Biochemist: The target is a PAS domain-containing protein from Polyporales.

Target sequence: MSIFDAIMFPADNRPPHVVSLVTSAALPFSASAEPYRCGRMPHPELFMDYIADQLGAQAWQFHLIEALDGMLQKLPKPYIIFYPVVSRDGMPFPVNKAVREIQGYNFAEAGAWKGDLVVAKYTDTEYSTMIDTSMADFPIIKNYLSTHQVFL

Starting minibinder: MLEEIIKELEEIIKLVEEGKLSEKEVKELMLKNRELVIKAYRSKEKDEEKKKEIRKLFMFAQIKLVFYLKDLRAKAAQ

Structure prediction before any mutation:
Amino acid sequence: MSIFDAIMFPADNRPPHVVSLVTSAALPFSASAEPYRCGRMPHPELFMDYIADQLGAQAWQFHLIEALDGMLQKLPKPYIIFYPVVSRDGMPFPVNKAVREIQGYNFAEAGAWKGDLVVAKYTDTEYSTMIDTSMADFPIIKNYLSTHQVFL
Amino acid sequence: MLEEIIKELEEIIKLVEEGKLSEKEVKELMLKNRELVIKAYRSKEKDEEKKKEIRKLFMFAQIKLVFYLKDLRAKAAQ
């Protein structure tokens, strides 16, 4: 399976919406996958080019969304957030306006989310299998984004 | 220049594999990892094989750092 619904947070003023993460036509990570064997990959397709294409990026990073602030219990079906690092045209990514509006008073320029963001969902706390995200997931993801910066 | 970046990325991976990092150090290495890949793509060198290797090492380092952090936080919660 190489197609999953995720939520796109566009960097411009467009509203967050569902997108499909599709496997790129580019070759998967090679037979030299031994450098990529970390023992803890959340999903085999994480290294496919489909994330790079969705973000419009040469390089991207990710964080895990395991819990909301103030909650001791982990989310039973947690999320991953993908965000761009290196643009394809050499220009810096702009501050994400959708997230800036969500953050309101909590917004800080240091560690600001930049570029388009893509959030996907997993079946369990061990990140064993990616599953579809829907707009029913939006309130949880919005809550996380309202108080978190990229590296905080 | 690209070769120096490769060596720095390999050092990040080595540090994670040694398993003695604090949460603060993990976050610092995530930032360093990001800065290195940006530096590589700002370079005017056109060595595609080294840039491909840098992307692989960058992503491998990111995965190791993220899951190291997850494990640290899981242990702190016990």

Structural biologist: None of these binders has been made or tested; all structures and binding effects are predictions.

Biochemist: The first trial swaps binder Q to R at position 62 and F to L at position 67. What happens?

Structural biologist: Predicted affinity decreases sharply. Binder R62 keeps the hydrogen bond to target F62's backbone but loses the one to target Q61. The smaller leucine gives up phenylalanine's packing against target R40 and L64. Either loss could matter. The starting design remains the parent, which changes only when a trial improves on it.

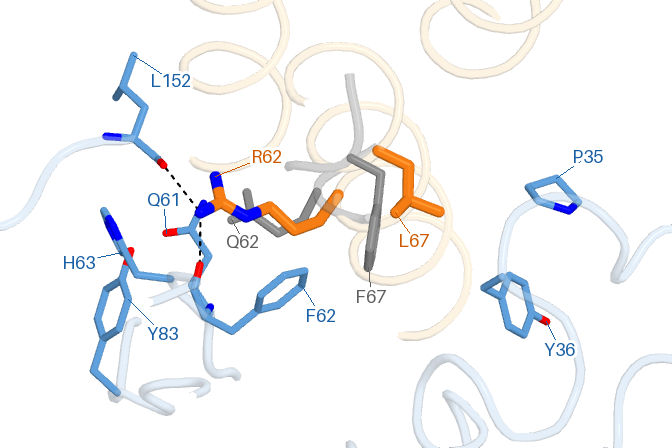
Q to R at position 62 and F to L at position 67 (old gray, new orange), near target Q61 and F62 (blue). In every panel, a dashed line is a polar contact in that particular model; the description keeps to bonds found in a majority of the models.

Biochemist: And R to V at position 34, with D to N at position 71?

Structural biologist: The pair is predicted to destabilize the complex greatly. In the parent, binder R34 hydrogen-bonds to target Q61 and lies against V85 and F151, while binder D71 only grazes target R40. The variant cannot be placed reliably, so its contacts are unknown.

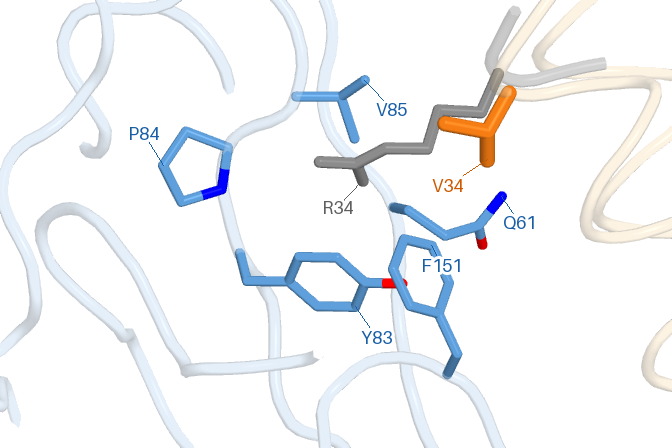
R to V at position 34, near target Q61, V85 and F151.

Biochemist: What about K to Y at position 27 and K to L at position 70?

Structural biologist: Predicted affinity decreases greatly. The binder shifts, and its Y27 reaches target L152. Leucine keeps lysine's packing against target L64 and E66 but loses Y127, the E66 salt bridge and the T125 backbone hydrogen bond. Those polar losses may outweigh the gain.

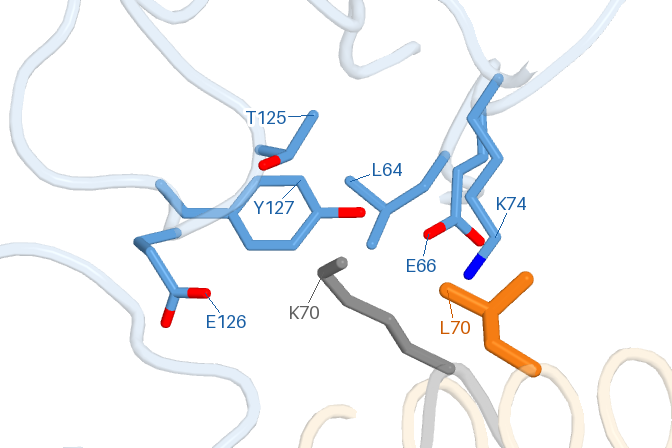
K to L at position 70, near target L64, E66 and T125.

Biochemist: K to F at position 64?

Structural biologist: Predicted affinity is essentially unchanged. Lysine has no lasting partner, and phenylalanine meets target Y36 without evident benefit. The parent stays.

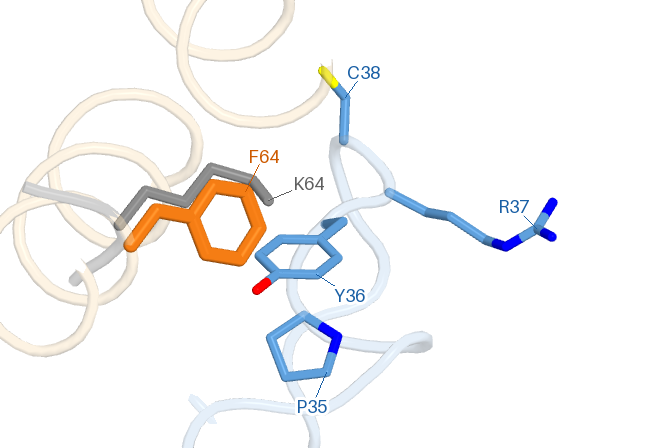
K to F at position 64, near target Y36.

Biochemist: How does V to I at position 37 fare?

Structural biologist: It is predicted to stabilize the complex. Valine rests against target A59, whereas isoleucine reaches V86, so its extra carbon may suit this nonpolar patch. This becomes the parent.

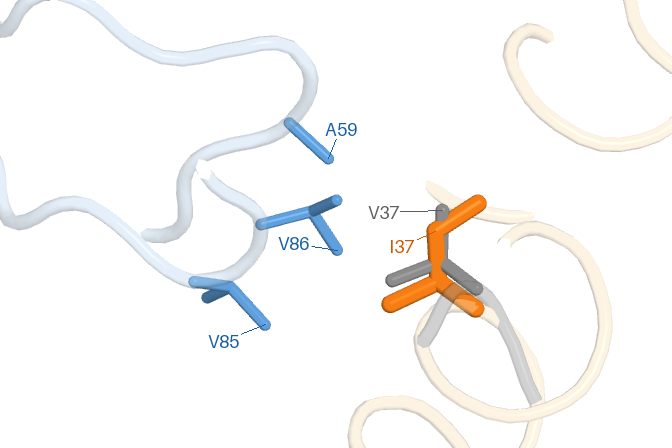
V to I at position 37, near target A59, V85 and V86.

Biochemist: Next, Y to K at position 41, with D to N at position 71?

Structural biologist: Predicted affinity decreases steeply. In the parent, binder Y41 lies against target Q58 and V86, and binder D71 now forms a salt bridge with target R40. Removing the ring or the acid could be responsible, but no dependable arrangement emerges to inspect.

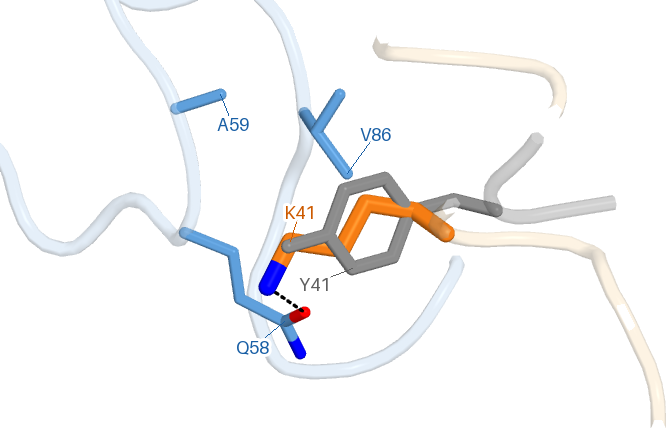
Y to K at position 41, near target Q58 and V86.

Biochemist: And I to V at position 37, with F to M at position 67?

Structural biologist: Together they are predicted to destabilize the complex severely. Valine only brushes target V86, and methionine keeps phenylalanine's contact with target M41 but not R40. Binder K70 also loses its E66 salt bridge and T125 hydrogen bond to the target, suggesting that the disturbance spreads.

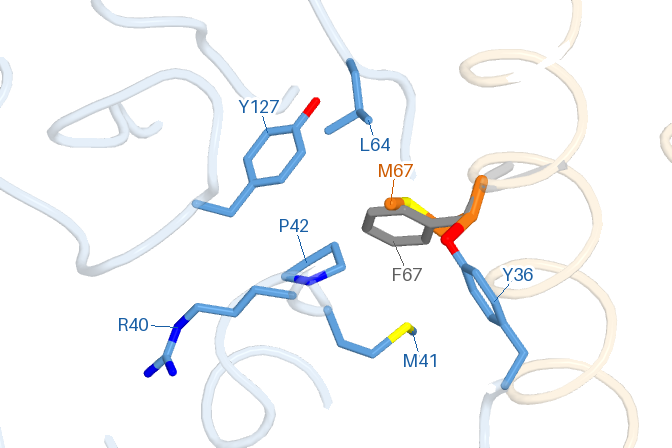
F to M at position 67, near target R40 and M41.

Biochemist: What of M to R at position 59 and K to M at position 64?

Structural biologist: Predicted affinity increases, and both swaps join the parent. Binder M59 touches target P44, M48 and W60; arginine instead lies along L46, F47 and W60, hydrogen-bonding to the L46 and W60 backbones as methionine's side chain cannot. The binder shifts, its Y41 bonding to target Q58's backbone and its F60 meeting target F47. Binder position 64 stays unengaged, so arginine seems the likelier cause, though no trial isolates it.

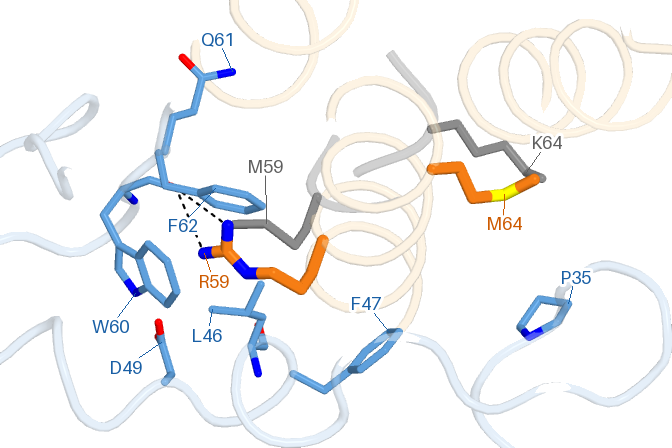
M to R at position 59 and K to M at position 64, near target L46, F47 and W60.

Biochemist: F to K at position 67?

Structural biologist: Predicted affinity decreases sharply. Phenylalanine sits against target L64, lysine meets target M41 instead, and binder I63 loses target P42. This largely nonpolar surface probably prefers a ring to a flexible, charged chain.

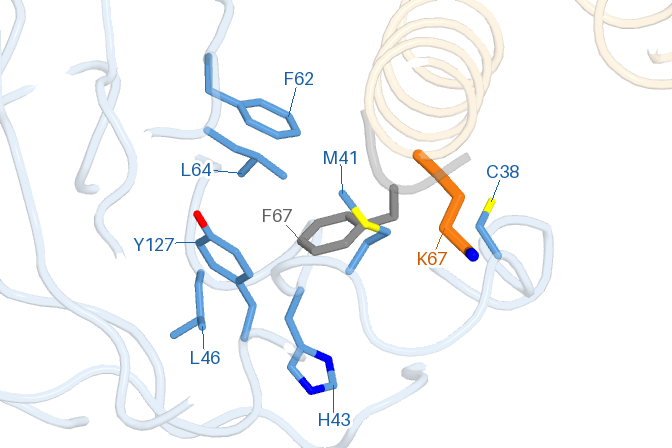
F to K at position 67, near target M41 and L64.

Biochemist: How about R to D at position 34 and R to F at position 59?

Structural biologist: The model predicts a strongly destabilized complex. The short aspartate keeps only target V85, losing Q61 and F151. Phenylalanine contacts target M48 and W60 but cannot replace arginine's hydrogen bonds, and the binder shifts. Both swaps may contribute.

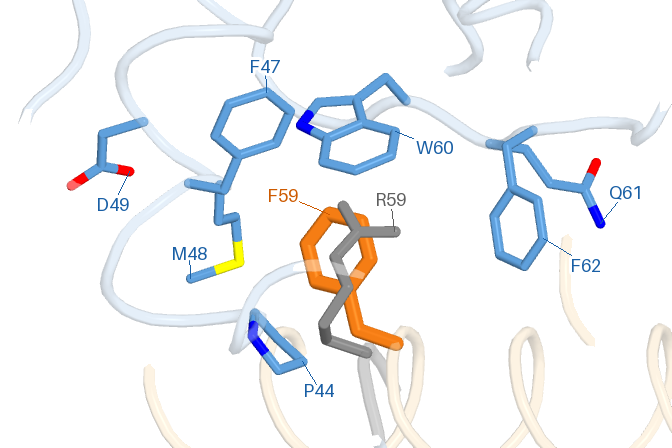
R to F at position 59, near target M48 and W60.

Biochemist: What does I to V at position 37 do alone?

Structural biologist: It decreases predicted affinity. Both side chains merely skim the target here, so their own contacts explain little. The effect may be indirect, since binder Q62 loses its bond to target F62's backbone.

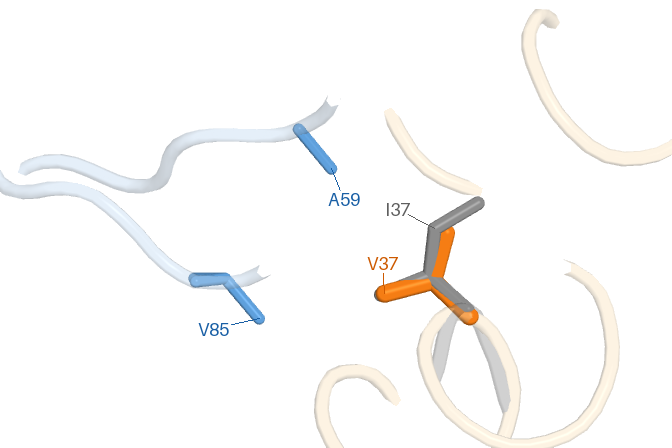
I to V at position 37, near target A59 and V85.

Biochemist: And F to T at position 58, with R to Y at position 59?

Structural biologist: They are predicted to destabilize the complex greatly. Threonine scarcely reaches target Q61, where phenylalanine rests. Tyrosine bonds to the target backbone at H43 instead of L46 and W60. The binder shifts, losing its Y41 hydrogen bond and F60 packing, but the swaps' effects cannot be separated.

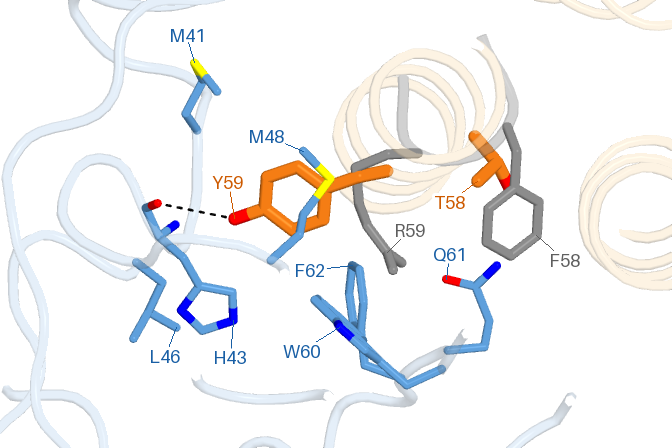
F to T at position 58 and R to Y at position 59, near target H43, W60 and Q61.

Biochemist: K to R at position 70?

Structural biologist: Predicted affinity decreases. Arginine retains the salt bridge to target E66 but loses the one to E126, along with Y127 packing, and approaches the positive target R40. Charge alone is apparently insufficient; lysine's smaller tip may fit better.

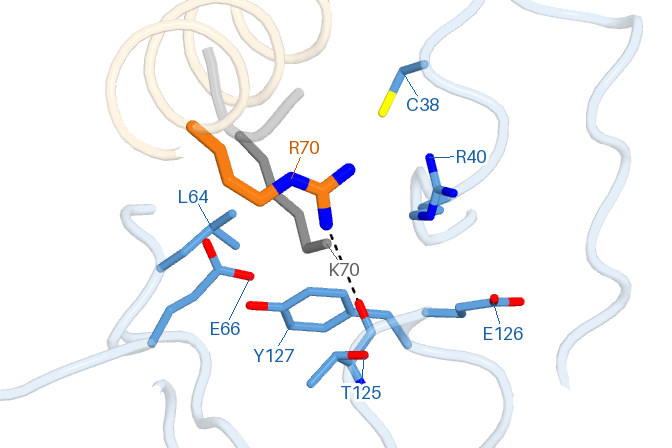
K to R at position 70, near target R40, E66 and E126.

Biochemist: What about R to E at position 34 and F to E at position 67?

Structural biologist: There is a large decrease in predicted affinity. The swaps remove the arginine bonded to target Q61 and the ring against target L64. Acids may suit neither site, though the modelled complex is too uncertain to show new contacts.

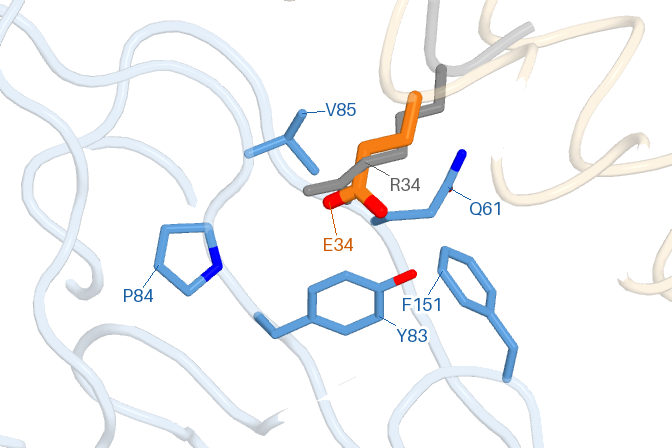
R to E at position 34, near target Q61 and V85.

Biochemist: M to R at position 64?

Structural biologist: Predicted affinity holds about level. Neither residue engages the target consistently, which may explain the tolerance. The parent keeps methionine.

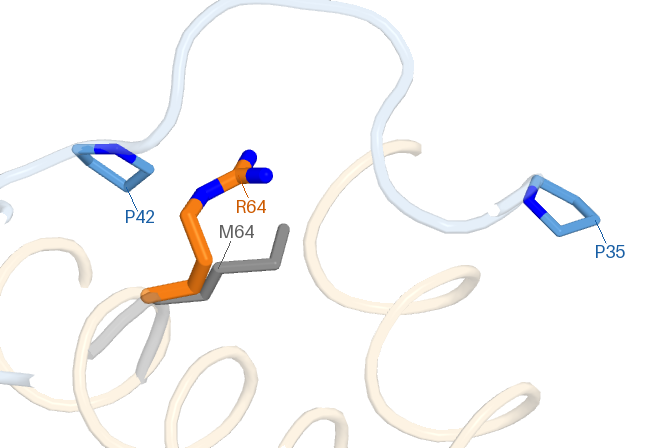
M to R at position 64, near target P35 and P42.

Biochemist: And M to Y at position 30, with L to F at position 57?

Structural biologist: This pair is predicted to stabilize the complex, and both are kept. Methionine hardly reaches target Q61, whereas tyrosine nestles against Q61, H63 and L152. It hydrogen-bonds to target Y83 and the F62 backbone, and through its own backbone to Q61. Binder F57 meets target Y36, where leucine has no regular partner, and binder R34 gains a bond to target Y83. Either ring could supply the benefit.

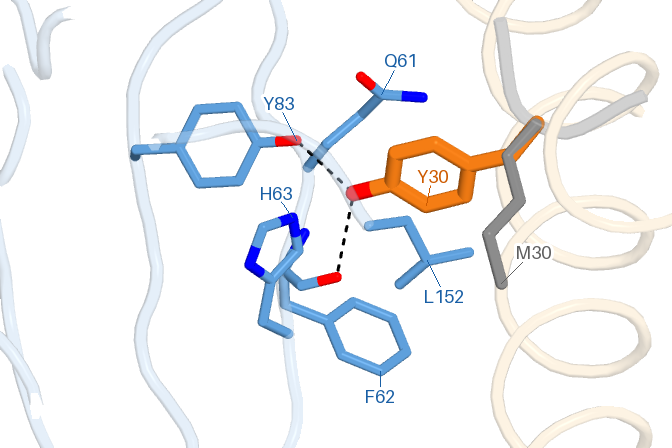
M to Y at position 30, near target Q61, H63 and Y83.

Biochemist: Which design is best overall?

Structural biologist: That one, with predicted affinity far above the start. It carries Y30, I37, F57, R59 and M64.

Final sequence: MLEEIIKELEEIIKLVEEGKLSEKEVKELYLKNRELIIKAYRSKEKDEEKKKEIRKFFRFAQIMLVFYLKDLRAKAAQ

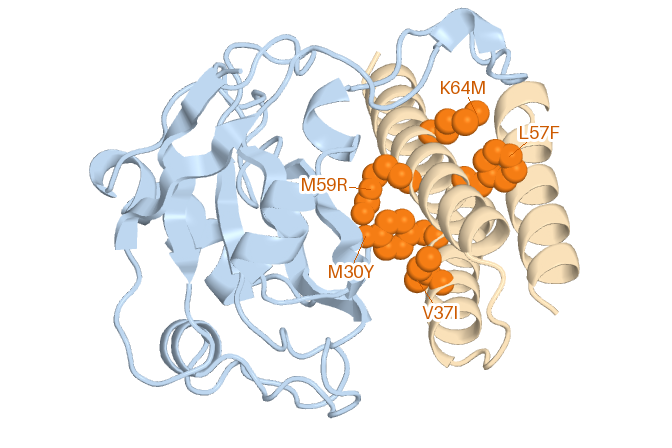
The final complex, with the target pale blue, the binder pale orange and side chains changed from the start as orange spheres.

Biochemist: So what does this target want from a binder?

Structural biologist: The predictions favor nonpolar packing combined with hydrogen bonds around the target strand containing W60, Q61 and F62. On the binder's second helix, that means arginine at 34, isoleucine over valine at 37, and tyrosines at 30 and 41. On its third, it means hydrogen-bond donors R59 and Q62, aromatic rings at 57, 58 and 67, and lysine at 70, facing target E66 and E126. Only the preferences at 37, 67 and 70 have support from single swaps; the rest come from pairs.

Binder position 64 tolerates varied side chains. The predictions argue against valine or acids at 34, rings at 59, charge at 67, and replacing K70, even with arginine.